The starting design was an 81-residue helical minibinder that lay against a helical face of its target, the CRISPR system Cms protein Csm2 from Clostridia.

Starting design: GPEEIIAEYERKQEALLDLKFEVDDDADELADLEEENAGGEDKEKLREIRLKIKKKLEEITELKKQIKDLVAKKKEWKRRQ

Target: MSDWKKQLQGYKDKQGNRNQPHQGKRDKNDMGYQRYTTPGLPDGYLSKGYFDDQGCLLEILLTETASKIAKSFGSNMNNSQLRRFYGHAKTAEKSYAFSGDERKFINDIKALDSFVAEAKGKDKVPQIFYDFINVNVAKANSLKDIKQGFLPHFQAVVAYFTYHYPKSK

Modelled complex:
Amino acid sequence: MSDWKKQLQGYKDKQGNRNQPHQGKRDKNDMGYQRYTTPGLPDGYLSKGYFDDQGCLLEILLTETASKIAKSFGSNMNNSQLRRFYGHAKTAEKSYAFSGDERKFINDIKALDSFVAEAKGKDKVPQIFYDFINVNVAKANSLKDIKQGFLPHFQAVVAYFTYHYPKSK
Amino acid sequence: GPEEIIAEYERKQEALLDLKFEVDDDADELADLEEENAGGEDKEKLREIRLKIKKKLEEITELKKQIKDLVAKKKEWKRRQ
Repeated sequence: MSDWKKQLQGYKDKQGNRNQPHQGKRDKNDMGYQRYTTPGLPDGYLSKGYFDDQGCLLEILLTETASKIAKSFGSNMNNSQLRRFYGHAKTAEKSYAFSGDERKFINDIKALDSFVAEAKGKDKVPQIFYDFINVNVAKANSLKDIKQGFLPHFQAVVAYFTYHYPKSK
Repeated sequence: GPEEIIAEYERKQEALLDLKFEVDDDADELADLEEENAGGEDKEKLREIRLKIKKKLEEITELKKQIKDLVAKKKEWKRRQ
């Protein structure tokens, strides 16, 4: 069997396992038709960035919002995959602390978009986690956004995921 | 120069992260096989995966040591400035 035929058969076998996450649904309450709902990102999530008017991290990103997001990842997210993404972010931070290269740090964080796209394409992460990474990477435009916003928030999400899903691998 | 030290540090940190992921993958495979706890061929495969994990953990230890040495090298370079 040629390589492309094996690849096609493997893809067809994976269609029996959902390749796209099931969009959790509540009753329609938006356009009266299909909408993405629970589990989902909170309404207005990061619409005003990470910080309040005084430049301090919004406390709810360390607490209630982090917990809700972690829970909404669901049992289809495993802890190993979550730690991989957090590990990449922390490794970028370590490299920045050593080099002082802010632009590389920002680019390393932006690269999480391609990592999550690959993981989603391999059905290793749910759609809501893909969305979580995409929204946060879009906000990762400065050292402050990353060090004082995204990373503390992501750490809280990881901690609450362990709390909500303590038996996840 | 410091650019070379920095580049090596970044390369080793990335390699270290990759090895940790490989160990996680191997550990998951090991856990699955241990649940079967079956026959002679399974026992040989268990031994192979355990050895693979052991070797990767040794590589992780060596990388951490090399990273620590690079931190010291950069501190020495800065001290001479």

All structures and effects on binding described here came from computational prediction, not from laboratory measurement.

On the binder's first helix, Ile5, Ile6 and Tyr9 gathered around target Phe98, with Ile6 also reaching target Ser99. Further along, binder Glu10 rested against target Lys104, and binder Leu17 covered target Gly87, His88 and Thr91. Binder Phe21 leaned on target Arg84, which formed a salt bridge with binder Asp25. From the second helix, Val71 and Lys74 also closed on target Phe98.

## Trial 1: F21K

Relative to the starting design, F21K made the predicted interaction weaker. The binder's phenylalanine had lain against target Arg84, whereas the lysine variant could not be placed reliably. An aromatic ring is a good partner for arginine's flat, charged end, and a positive side chain there probably brought repulsion instead. The starting sequence remained the working design.

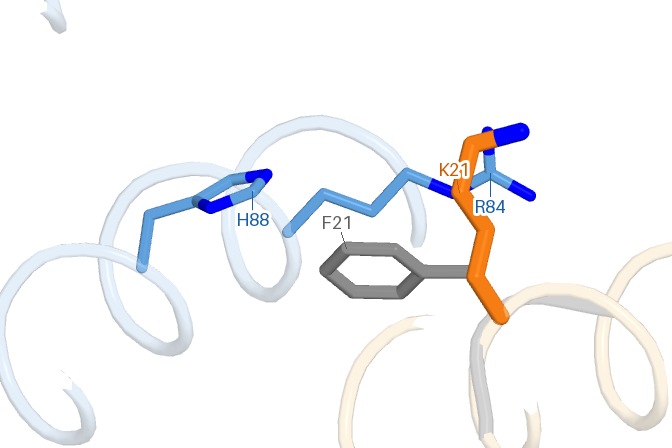
F21K laid onto the earlier pose, with the old side chain in gray, the new one in orange, and target Arg84 and His88 in blue. Here and below, any dashes link polar atoms that lie close in one sampled model; the text goes by what most predictions agree on, which may be fewer bonds.

## Trial 2: E10S

E10S was evaluated for its effect on binding, and the computed call was neutral. Binder Glu10 had rested on target Lys104, while the shorter serine only grazed that residue and target Ser95. Binder Tyr9 gained contact with Ser95, which may have offset the loss. The swap was not kept.

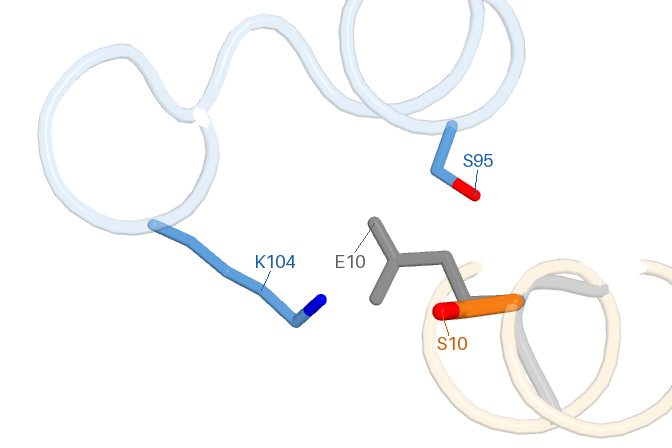
E10S near target Ser95 and Lys104, with the old binder laid onto the new pose.

## Trial 3: E10D

Where E10D was made, predicted affinity was preserved. In place of glutamate's simple contact, the aspartate formed a salt bridge with target Lys104 and a hydrogen bond to target Ser95. Polar bonds at a surface compete with water, which may be why these brought no net gain. The working design kept Glu10.

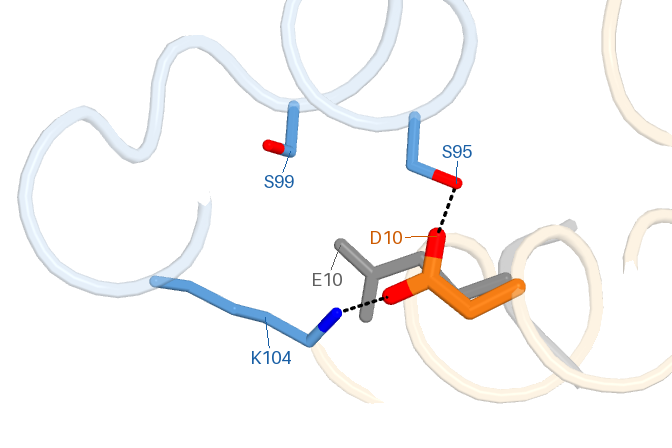
E10D beside target Ser95, Ser99 and Lys104.

## Trial 4: L17N

With L17N in place, modelled binding fell. Leucine had covered target Gly87, His88 and Thr91, but asparagine scarcely reached them, and the binder shifted. Glycine leaves room on a helix surface that a nonpolar side chain can fill, and a polar amide was probably a poor substitute. Leu17 stayed.

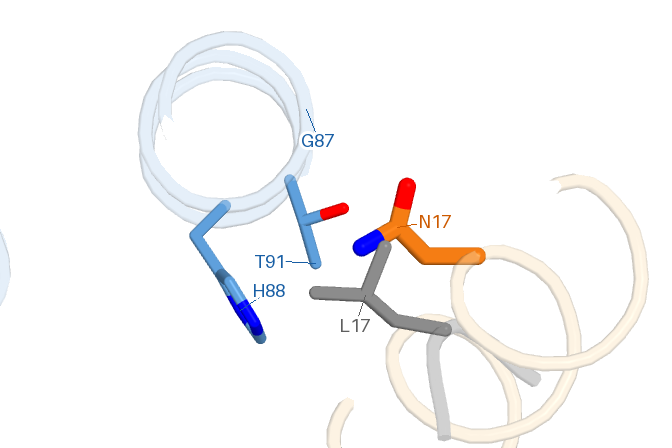
L17N opposite target Gly87, His88 and Thr91.

## Trial 5: I6Q

Relative to the working design, I6Q made the computed interaction weaker. Isoleucine had sat against target Phe98 and Ser99, and with glutamine no dependable pose emerged. The likely cost was the loss of nonpolar surface beside the target's ring. The swap was dropped.

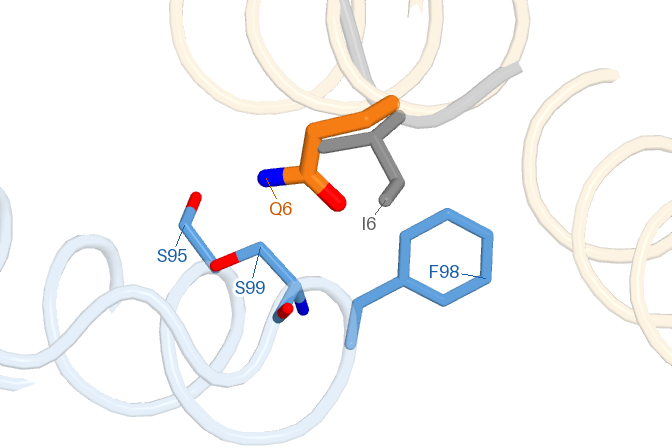
I6Q laid onto the earlier pose, near target Ser95, Phe98 and Ser99.

## Trial 6: Q13P

The predicted effect of Q13P on binding was strongly unfavorable. Binder Gln13 had only brushed target Thr91, Lys94 and Ser95, yet the variant could not be positioned with confidence. Proline lacks the backbone hydrogen that a helix needs, so it probably distorted the first helix in the middle of the interface. Gln13 was retained.

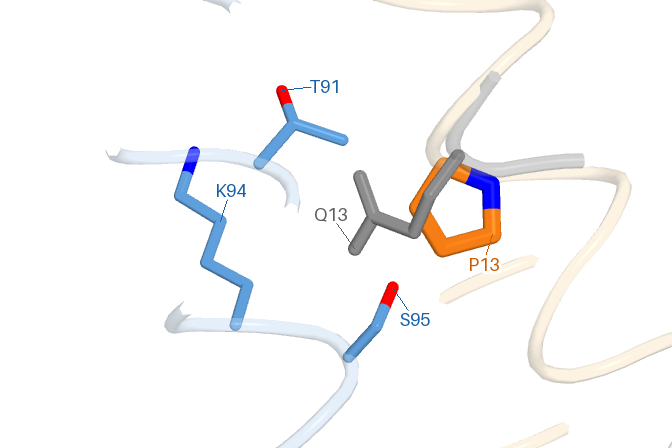
Q13P laid onto the earlier pose, near target Thr91, Lys94 and Ser95.

## Trial 7: L19Q

Where L19Q was made, expected affinity held. Neither side chain at this position on the binder's first helix kept contact with the target, which plausibly explains why a polar replacement was tolerated here. The working design was unchanged.

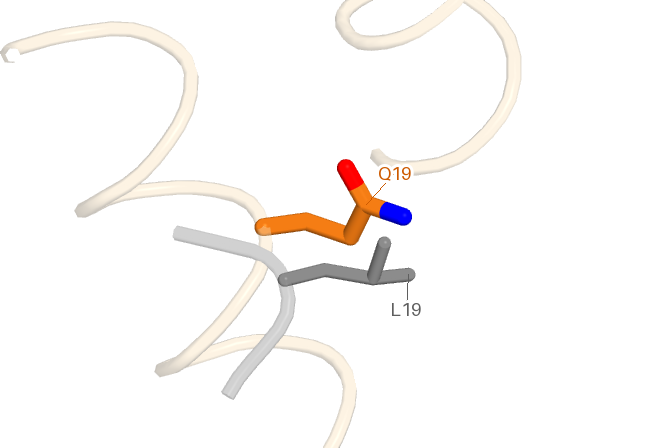
L19Q, with no target residue close enough to be drawn.

## Trial 8: V71A

With V71A in place, predicted binding stayed level. Valine on the binder's second helix had pressed against target Phe98, while alanine hardly met the ring, and the pose moved. That contact appeared dispensable, but the swap offered no gain and was left out.

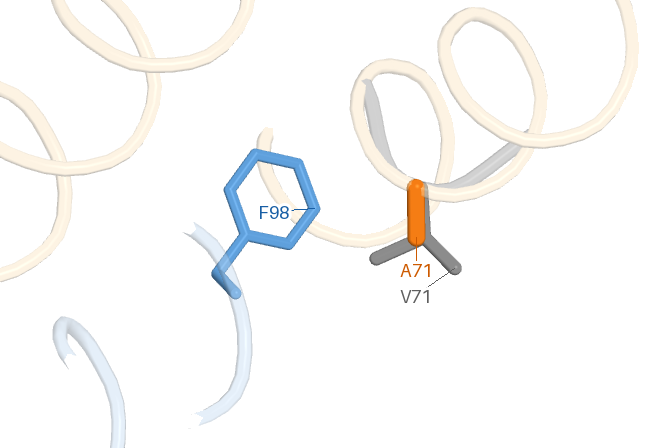
V71A beside target Phe98, with the old binder laid onto the new pose.

## Trial 9: K74E

Compared with the working design, K74E made the modelled interaction far weaker. Binder Lys74 had lain along target Phe98 and donated a hydrogen bond to its backbone. The variant had no trustworthy pose. Glutamate cannot donate that bond, and its negative charge would probably sit badly near a backbone oxygen. Lys74 stayed.

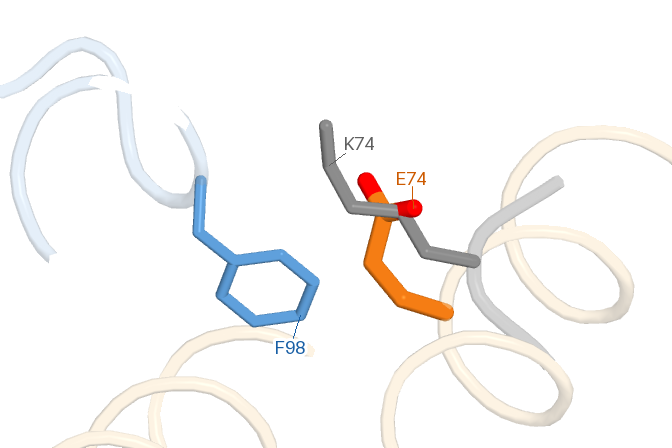
K74E beside target Phe98.

## Trial 10: V71L

V71L was assessed for binding, and the computed call was unfavorable. Leucine touched target Phe98 as valine had, but the binder changed position. Since alanine had been tolerated, the likelier problem was extra bulk crowding the group around the ring. Val71 was retained.

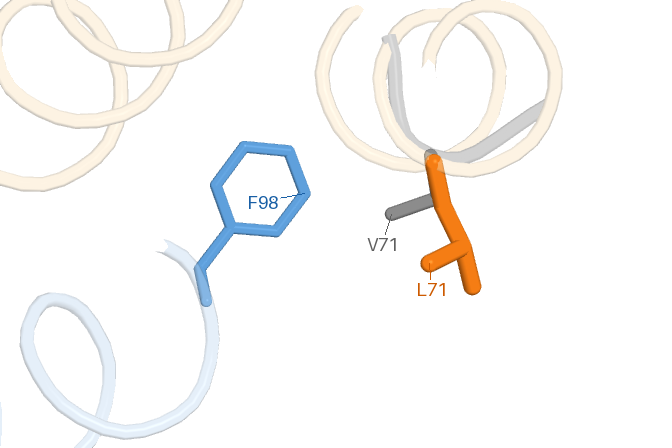
V71L beside target Phe98, with the old binder laid onto the new pose.

## Trial 11: I6Y

Where I6Y was made, predicted affinity climbed. Tyrosine kept isoleucine's contacts with target Phe98 and Ser99. Around it, binder Tyr9 and Glu10 settled onto target Ser95, Glu10 formed a salt bridge with target Lys104, and binder Val71 lost touch with Phe98. Taken with the glutamine result, this suggested that the site suited a broad, largely nonpolar side chain, though the neighbors' adjustments may have contributed. I6Y entered the working design.

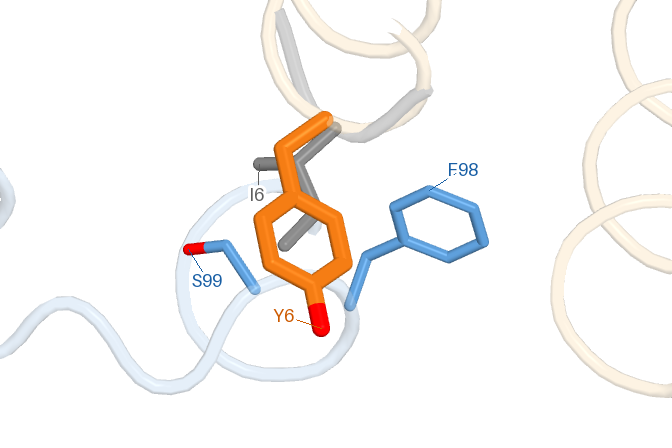
I6Y near target Phe98 and Ser99, with the old binder laid onto the new pose.

## Trial 12: L17N alongside Tyr6

With L17N placed in the updated working design, modelled binding fell again. Leucine had rested on target Gly87 and His88, whereas asparagine only skimmed these and Thr91, and the pose shifted. Binder Tyr6 apparently did not remove the need for nonpolar contact here, and Leu17 stayed.

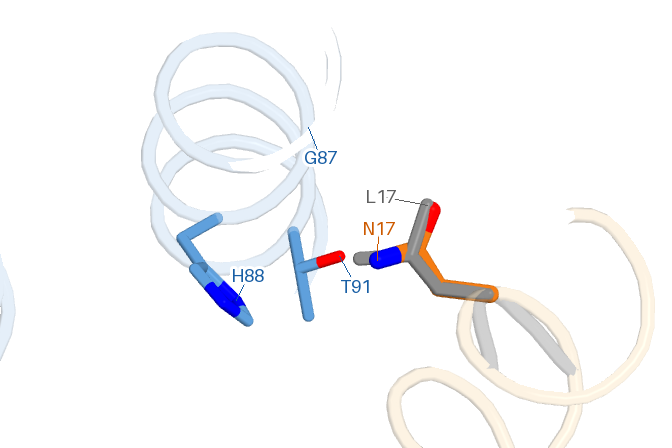
L17N near target Gly87, His88 and Thr91, with the old binder laid onto the new pose.

## Trial 13: E14F

Relative to the working design, E14F made the predicted interaction stronger. Glutamate on the first helix had just reached target Thr91, but phenylalanine spread across target His88, Thr91 and Ala92. Binder Tyr9 also met target Lys94, and binder Val71 returned to target Phe98. The ring probably buried a patch that a charged side chain had left open. E14F was carried forward with I6Y.

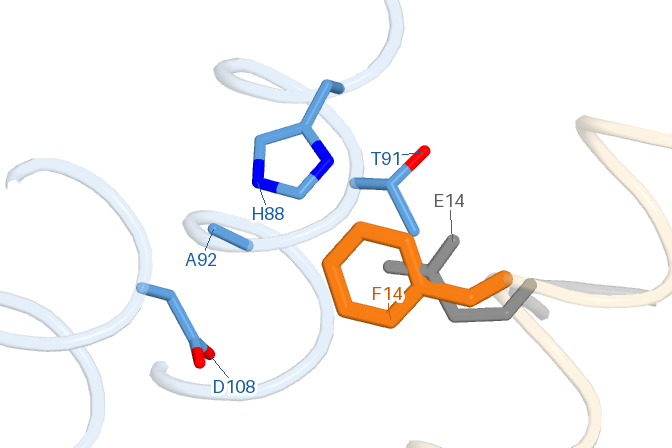
E14F with target His88, Thr91, Ala92 and Asp108.

## Trial 14: F14M

F14M was evaluated, and the predicted effect on binding was unfavorable. Methionine held on to target Thr91 but gave up phenylalanine's contacts with His88 and Ala92. Being nonpolar seemed insufficient, since a narrow, flexible chain did not span the patch as the flat ring had. The working design kept Phe14.

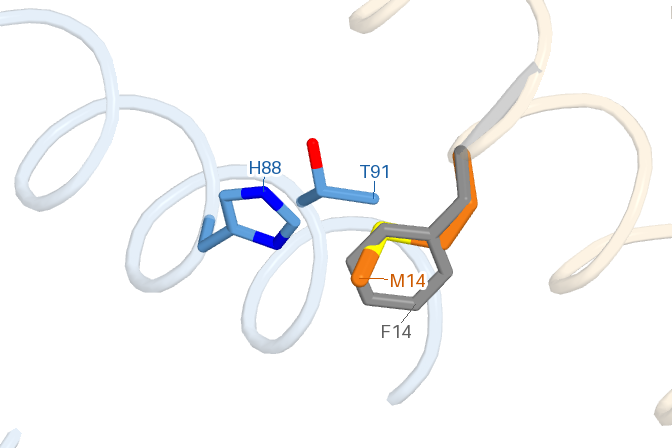
F14M near target His88 and Thr91, with the old binder laid onto the new pose.

## Trial 15: D24E

Where D24E was made, computed affinity rose. Binder Asp24, on the first helix at the edge of the interface, had no lasting target contact, while glutamate formed a salt bridge with target Arg83. The charge was the same, so the extra methylene group probably supplied the necessary reach. D24E joined the working design.

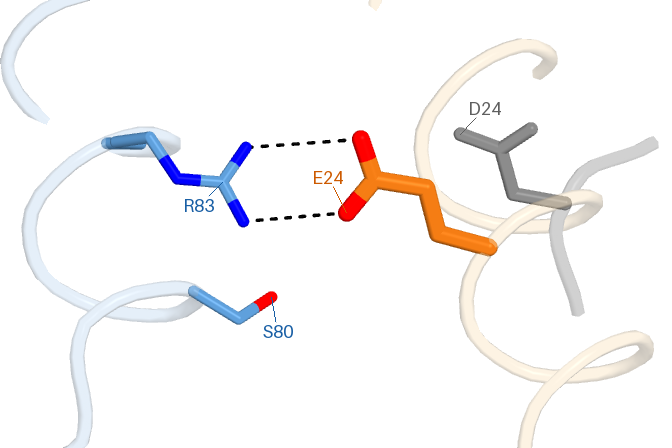
D24E beside target Ser80 and Arg83.

## Trial 16: E35N

With E35N in place, expected binding stayed level. This position lay further along the binder's first helix, beyond the interface, and neither glutamate nor asparagine engaged the target steadily. The swap was not kept.

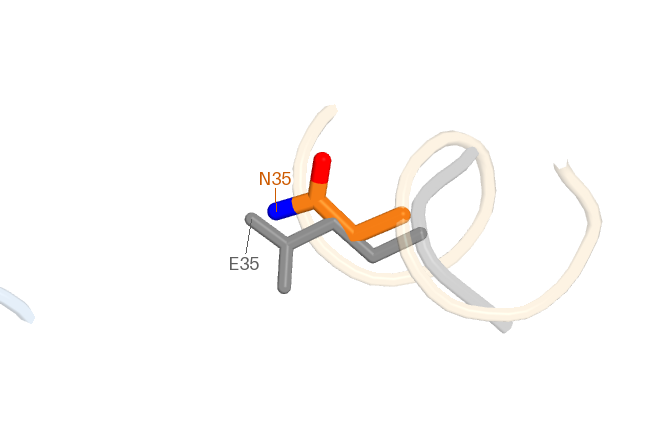
E35N, with the old binder laid onto the new pose and no target residue close enough to be drawn.

## The final design

The best design carried I6Y, E14F and D24E. It was predicted to bind far better than the starting design, and its interface was modelled with confidence.

Final design: GPEEIYAEYERKQFALLDLKFEVEDDADELADLEEENAGGEDKEKLREIRLKIKKKLEEITELKKQIKDLVAKKKEWKRRQ

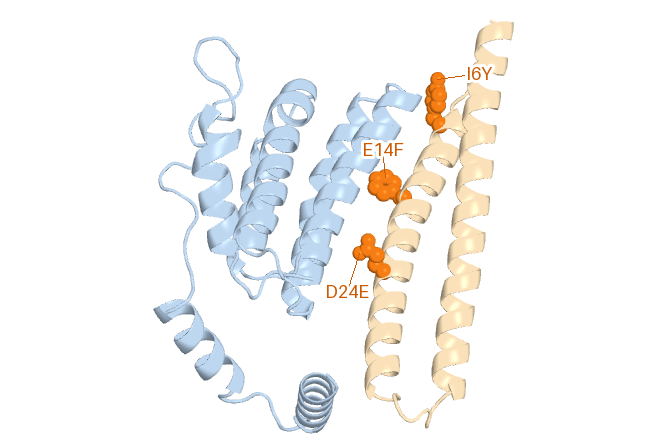
The whole final complex, with the target in pale blue, the binder in pale orange, and the side chains that differ from the start as orange spheres.

## What this target wants from a binder

The predictions favored an unbroken helix running from target Phe98 to target Arg83 and Arg84. Around Phe98, binder Ile5, Tyr6, Tyr9, Val71 and Lys74 formed a cluster. Tyrosine was the best residue tried at position 6, and lysine at 74, with its hydrogen bond to the target's backbone, was strongly preferred to glutamate. Position 71 accepted valine or alanine. Nearby, binder Glu10 paired with target Lys104, although serine and aspartate had done about as well in the starting design.

In the middle, over target Gly87, His88, Thr91 and Ala92, the predictions favored nonpolar cover, with an aromatic ring at binder position 14 and leucine at 17. At the target's arginines, they favored binder Phe21 together with acids able to reach their partners: Glu24 for Arg83 and, though it was never varied, Asp25 for Arg84.

The binder changes predicted to cost most were proline at 13 and a reversed charge at 74. The predictions also argued against polar amides at 6 and 17, methionine in place of the ring at 14, lysine at 21 and leucine at 71. The swaps at 19 and 35, away from the target, made little computed difference.